A binder for this site on a DUF2493 domain-containing protein faces a mixed chemical problem: lysines and arginines offer positive charge, glycines leave backbone exposed, and a tryptophan and prolines present nonpolar rings.

The target sequence is: MKVIIAGTRKFENYSLLKERCDYILRNCSDVEIVSGGAKGADLIGEKYANEKGFKLTRFPANWKLGPKAGPIRNHHMAEYADALIAFWDKKSKGTLNMIEAAKKHKLKIRIITI

The starting design, a helical minibinder of 75 residues, is: MEEERKFLEEILERLYEIFEEENDELAEAVEWGLEVVELGDDEDLEEFMSEFMEFFPEFREIYEKVKKEVEEENQ

Structure prediction before any mutation:
Amino acid sequence: MKVIIAGTRKFENYSLLKERCDYILRNCSDVEIVSGGAKGADLIGEKYANEKGFKLTRFPANWKLGPKAGPIRNHHMAEYADALIAFWDKKSKGTLNMIEAAKKHKLKIRIITI
Amino acid sequence: MEEERKFLEEILERLYEIFEEENDELAEAVEWGLEVVELGDDEDLEEFMSEFMEFFPEFREIYEKVKKEVEEENQ
Repeated sequence: MKVIIAGTRKFENYSLLKERCDYILRNCSDVEIVSGGAKGADLIGEKYANEKGFKLTRFPANWKLGPKAGPIRNHHMAEYADALIAFWDKKSKGTLNMIEAAKKHKLKIRIITI
Repeated sequence: MEEERKFLEEILERLYEIFEEENDELAEAVEWGLEVVELGDDEDLEEFMSEFMEFFPEFREIYEKVKKEVEEENQ
């Protein structure tokens, strides 16, 4: 199961992330964590993958494309993955973009408000 | 240079606060800029900012204003 872990770039609460991901993924097999490589939730999601021994796949953005680079990268992640776990402060526009891309691709979505 | 990136990061953080409640498109673009500052190389950042200034011409003026404010505070 391919799961995007994303969220607000200032989110640093690993304990909360681990608690929620352990529960959400408790019955999943062959878990692969998908990351955009950003600071915050993406980065601690990568730490979570490493601690659990899960496969980790990164989707770096092509920043030479300017302001549309992030949305394009998020679209590609949504095409690749099966689910999204988002840690969202209800303000981050980049996290909202990721959530909307996941909705368009009909991913299973879990939003943890922080 | 790491100090130049921290300087730009502060400018972008202030711009995000200005746009957060008033302009969703600019706020999002600035938020992507913050990611480039953290993760991109110098060429990525230079090209990102150039494309940003072209796509949102109104951004250049407020960017220069905030840049001057940050520069004066660091003297």

All structures and effects on binding described here come from prediction, and none from laboratory measurement. Substitutions are always in the binder, and each design is built on and compared with the running best.

Q: E20, in the first helix, rests against target K91. What does E20→L do?

A: Computed binding goes up, and this becomes the running best. L20 lies against target K93 instead, probably because leucine suits the lysine's hydrocarbon stem. Binder D38's future partner aside, the surroundings also shift: binder E38 gains a salt bridge to target R9, while binder Y16 loses its hydrogen bond to the K91 backbone.

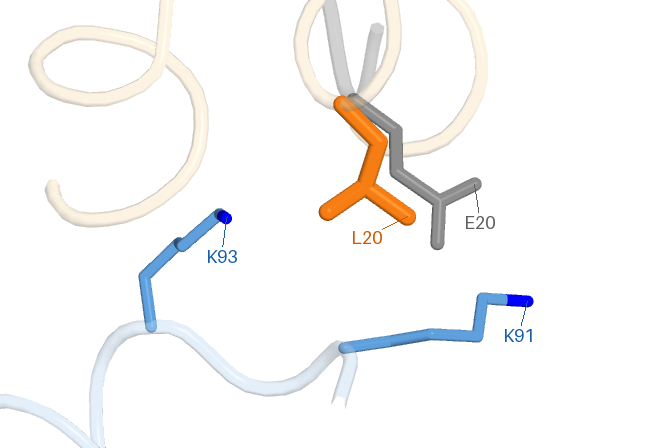
E20→L beside target K91 and K93, with the old side chain gray, the new one orange and target residues blue. Each close-up shows one of several predicted models, with close polar atoms joined by dashes; the discussion ignores those that don't recur across predictions.

Q: E31, in the second helix, hydrogen-bonds to target S92 and the backbone of K93 and G94. F48, in the third, contacts target W63, G66 and P67. What about E31→A/F48→Y?

A: Computed binding goes down sharply, with no reliable placement of the binder. Alanine cannot make those hydrogen bonds, though the tyrosine may also contribute.

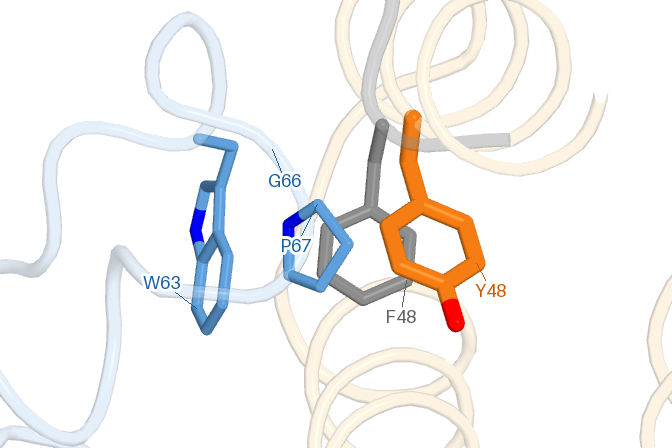
F48→Y with target W63, G66 and P67.

Q: D24 forms a salt bridge with target K93, and E31 holds the neighboring backbone. How does D24→L/E31→D fare?

A: Computed binding goes far down, and the complex becomes uncertain. Leucine gives up the charge pair, and the shorter aspartate may not reach its partners.

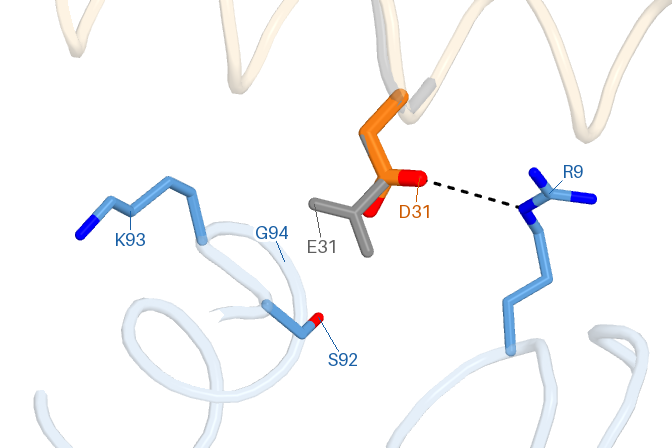
E31→D with target R9, S92, K93 and G94.

Q: W32 lies against target W63, G70, P71, G94 and N97. E35 contacts target A38 and W63 and pairs with R73. What follows from W32→F/E35→D?

A: Computed binding goes down heavily, leaving no trustworthy pose. Both side chains shrink, and either could loosen the middle of the interface.

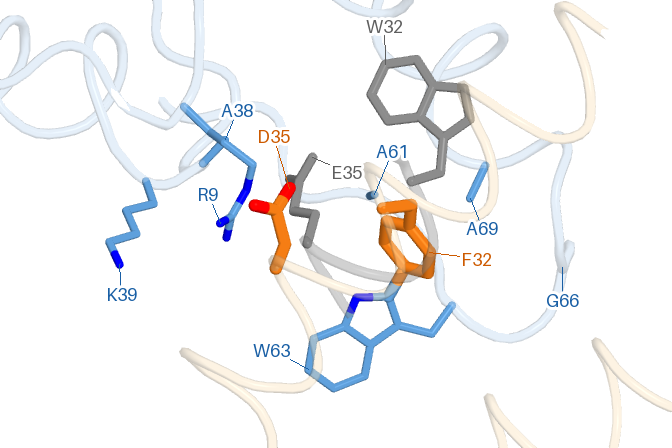
W32→F/E35→D amid target residues including R9, A38, K39 and W63.

Q: Y16 only grazes target K91, S92 and K93, where E31 makes its hydrogen bonds. What does Y16→E/E31→D give?

A: Computed binding again goes down sharply, without a dependable pose. The shortened acid at 31 is a recurring suspect, but is not isolated here.

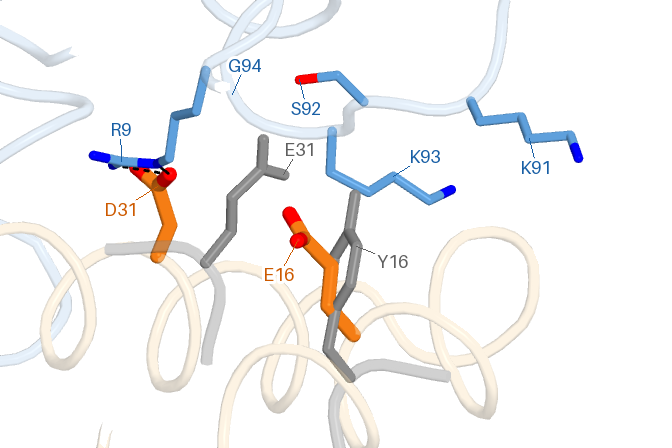
Y16→E/E31→D with target R9 and K91 through G94.

Q: D24 pairs with target K93, and E31 bonds to S92 through G94. What happens with D24→E/E31→Q?

A: Computed binding goes far down, and the binding mode is unresolved. Glutamine keeps the length but loses the charge, which may matter here; the longer acid at 24 could also fit poorly.

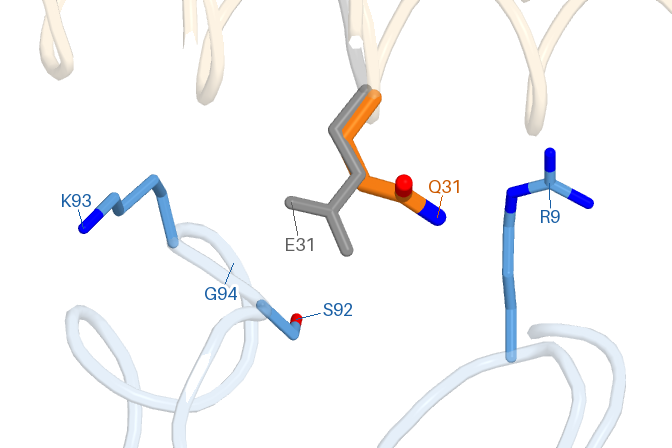
E31→Q, laid onto the earlier pose, with target R9, S92, K93 and G94.

Q: What does E31→D do alone, at those same hydrogen bonds to target S92, K93 and G94?

A: Computed binding goes down, with no reliable pose. Since the charge is unchanged, glutamate's extra reach appears important.

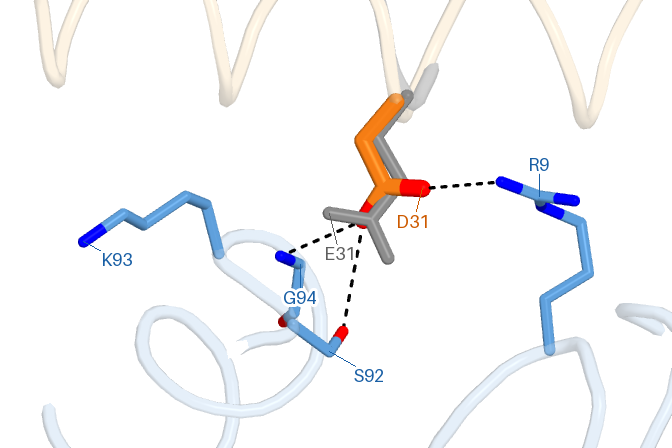
E31→D with target R9, S92, K93 and G94.

Q: D24 pairs with target K93, E51 contacts target L65 and G66, and F52 meets target P67. What about D24→P/E51→G/F52→M?

A: Computed binding goes down, and the binder's position is uncertain. Proline and glycine both tend to destabilize helices, a plausible but unproven cause.

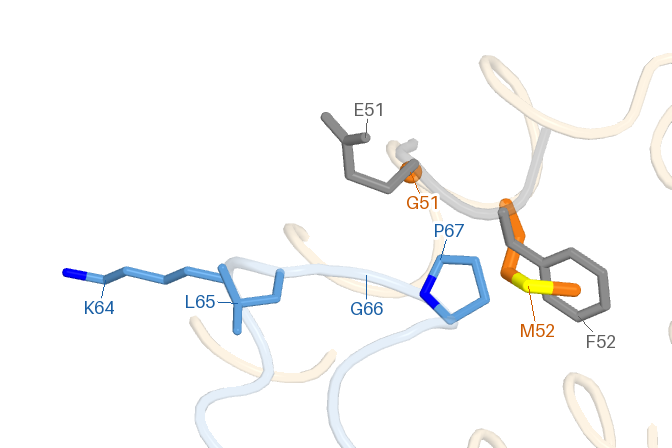
E51→G/F52→M with target K64 through P67.

Q: E13 forms salt bridges with target R9 and K10, E35 pairs with target R73, and V36 touches target W63. How does E13→I/E35→R/V36→R fare?

A: Computed binding goes down steeply, and no convincing pose emerges. Removing acids and adding arginines probably creates repulsion against this basic surface.

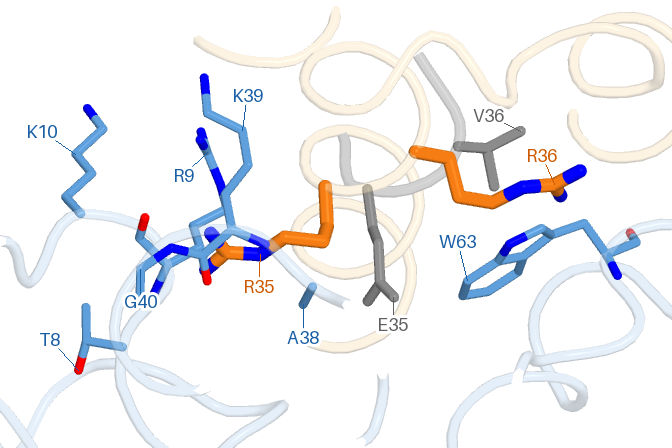
E35→R/V36→R, laid onto the earlier pose, with target residues including R9, K10, K39 and W63.

Q: E28 contacts target K93 and hydrogen-bonds to N97, W32 spans target W63, G70, P71, G94 and N97, and V36 touches W63. What does E28→Q/W32→F/V36→A do?

A: Computed binding goes up, making this the running best. Q28 hydrogen-bonds to the K93 backbone, F32 keeps the tryptophan's partners except W63, and A36 still touches W63. The new bond may help, though credit cannot be divided. Phenylalanine is tolerated here, which casts suspicion on E35→D in the earlier pairing.

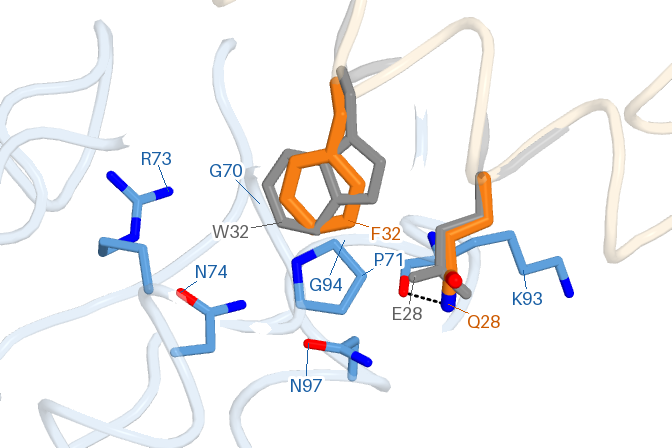
E28→Q/W32→F with target residues including G70, P71, K93, G94 and N97.

Q: F48 lies against target W63, G66 and P67. What comes of F48→L?

A: Computed binding goes down sharply. L48 keeps G66 and P67 but loses W63, suggesting that the phenyl ring's breadth is needed to span this patch.

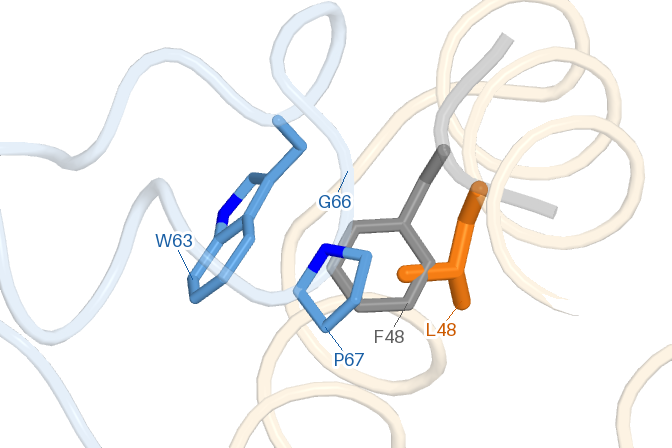
F48→L with target W63, G66 and P67.

Q: E38 rests against target K39, and E47 against target K64. What about E38→D/E47→A?

A: Computed binding goes up, and both substitutions join the running best. D38 forms salt bridges with target R9 and K39, while A47 still touches K64. The shorter acid probably sits better between the two positive groups, though it is not tested alone.

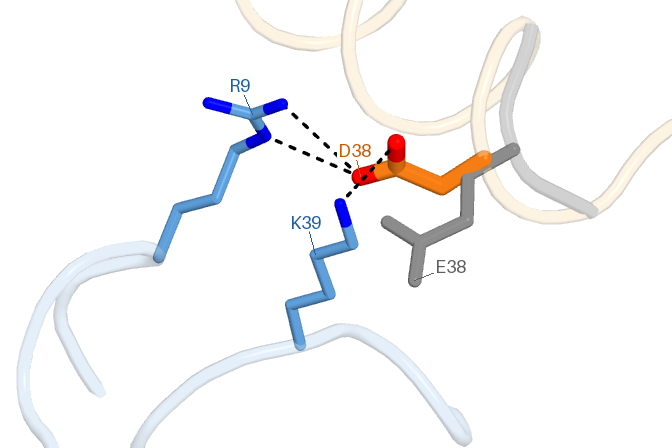
E38→D with target R9 and K39.

Q: L34 leans on target R9. E35 contacts target A38 and W63 and pairs with R73, close to the like-charged D42. What does L34→A/E35→D give?

A: Computed binding goes far down. A34 hardly reaches R9, D35 pairs with R9 instead of R73, and binder E13 loses its salt bridges to R9 and K10. Shortening these side chains seems to disrupt the charge network.

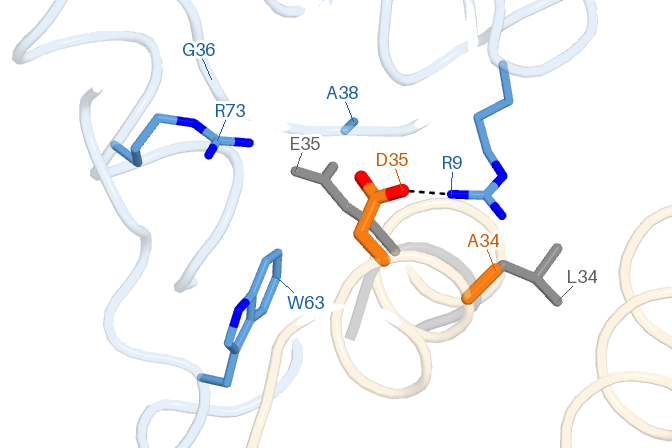
L34→A/E35→D with target R9, G36, A38, W63 and R73.

Q: Y16 brushes target K91 through K93, and F52 rests on target P67. How does Y16→R/F52→Y fare?

A: Computed binding goes down heavily, without a credible pose. Arginine near lysines may be repelled, or the added hydroxyl may suit the proline patch poorly.

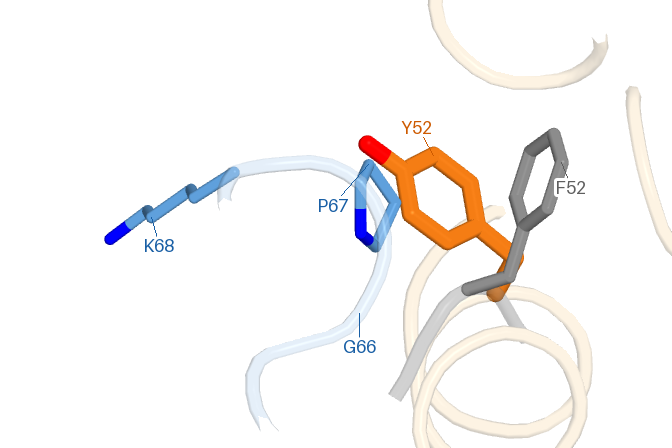
F52→Y, laid onto the earlier pose, with target G66, P67 and K68.

Q: What does L34→A do alone, where the leucine leans on target R9?

A: Computed binding goes down sharply, and the pose becomes unreliable. Leucine probably supports the arginine's stem, so its loss could account for the drop with L34→A/E35→D.

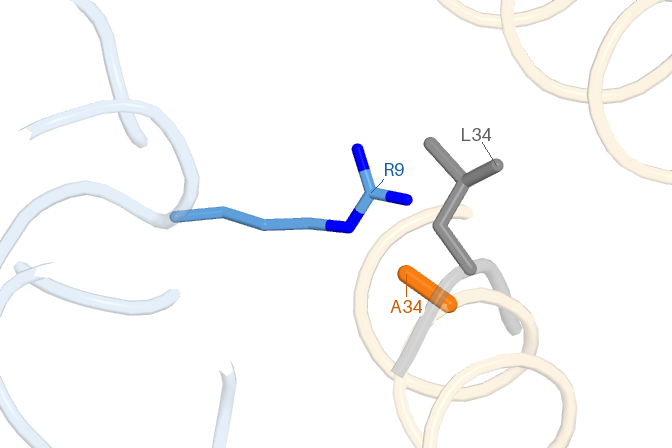
L34→A, laid onto the earlier pose, with target R9.

Q: L34 meets target R9, E35 pairs with target R73, and L39 touches target G37. What follows from L34→A/E35→D/L39→Q?

A: Computed binding goes far down. A34 does contact R9 here and Q39 reaches target W63, but D35 again trades R73 for R9, and binder E13 loses its bridge to R9. The new contacts apparently cannot compensate for the shortened side chains.

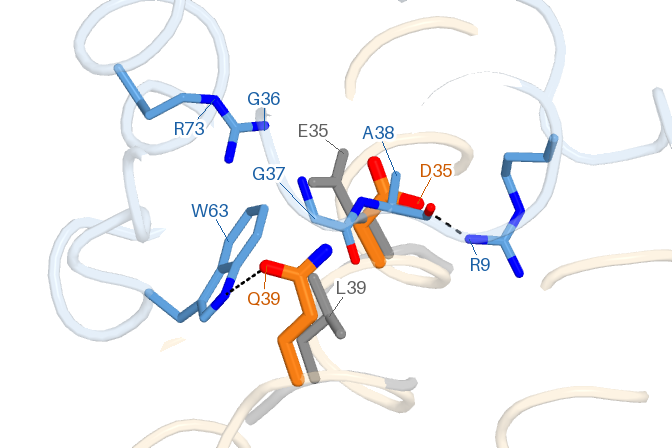
E35→D/L39→Q with target R9, G36, G37, A38, W63 and R73.

Q: Binder G40, in a loop, only skims target W63, and F55 has no steady target contact. What about G40→S/F55→E?

A: Computed binding goes up, and this becomes the running best. S40 lies against W63, binder F32 regains contact with it, and E55 just brushes target P67, although binder D44 loses its salt bridge to target K64. Fuller coverage of W63 may explain the gain, but neither substitution is isolated.

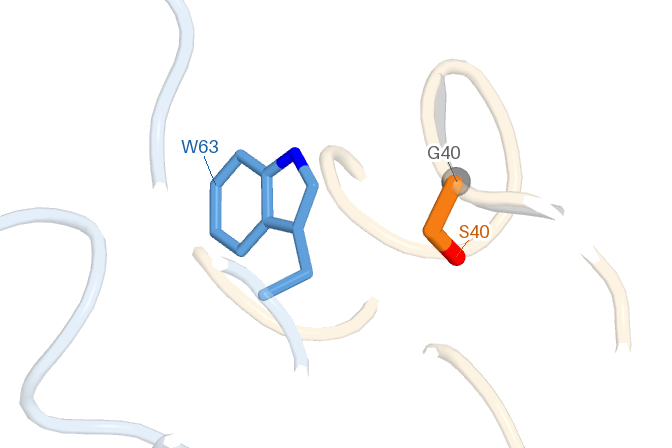
G40→S with target W63.

That design is the best overall. It carries E20→L/E28→Q/W32→F/V36→A/E38→D/G40→S/E47→A/F55→E, its predicted interface is confident, and its computed binding is far above the starting design's.

Its sequence is: MEEERKFLEEILERLYEIFLEENDELAQAVEFGLEAVDLSDDEDLEAFMSEFMEEFPEFREIYEKVKKEVEEENQ

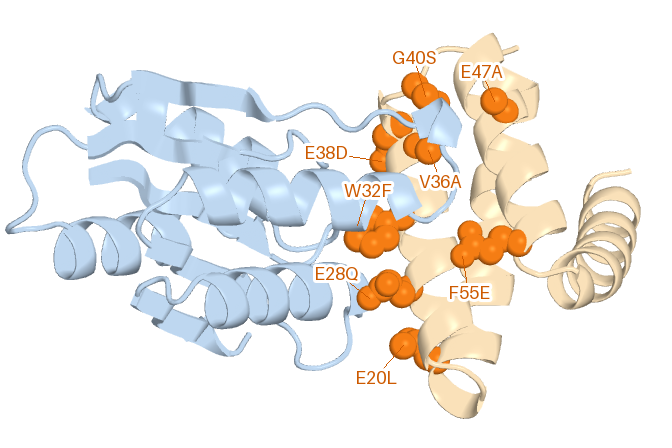
The final complex, with the target pale blue, the binder pale orange and side chains that differ from the start as orange spheres.

For this target, the predictions favor acids placed precisely against the basic surface: binder E31 at target S92 through G94, E35 at R73, D24 at K93, and E9, E13 and D38 around R9, K10 and K39. Among these, the evidence is most direct for glutamate at 31.

They also favor nonpolar support: binder L34 against target R9, L20 against K93, F48 across W63, G66 and P67, and an aromatic ring at 32 over G70 and P71. Small side chains at binder 36 and 40 fit beside W63, and glutamine at 28 can bond to the K93 backbone.

The clearest things to avoid are shortening binder E31, L34 or F48, since each change alone lowers computed binding. Aspartate at 35, added arginines, tyrosine at 48 or 52, and proline or glycine within the helices also accompany predicted losses, though only in combination with other substitutions.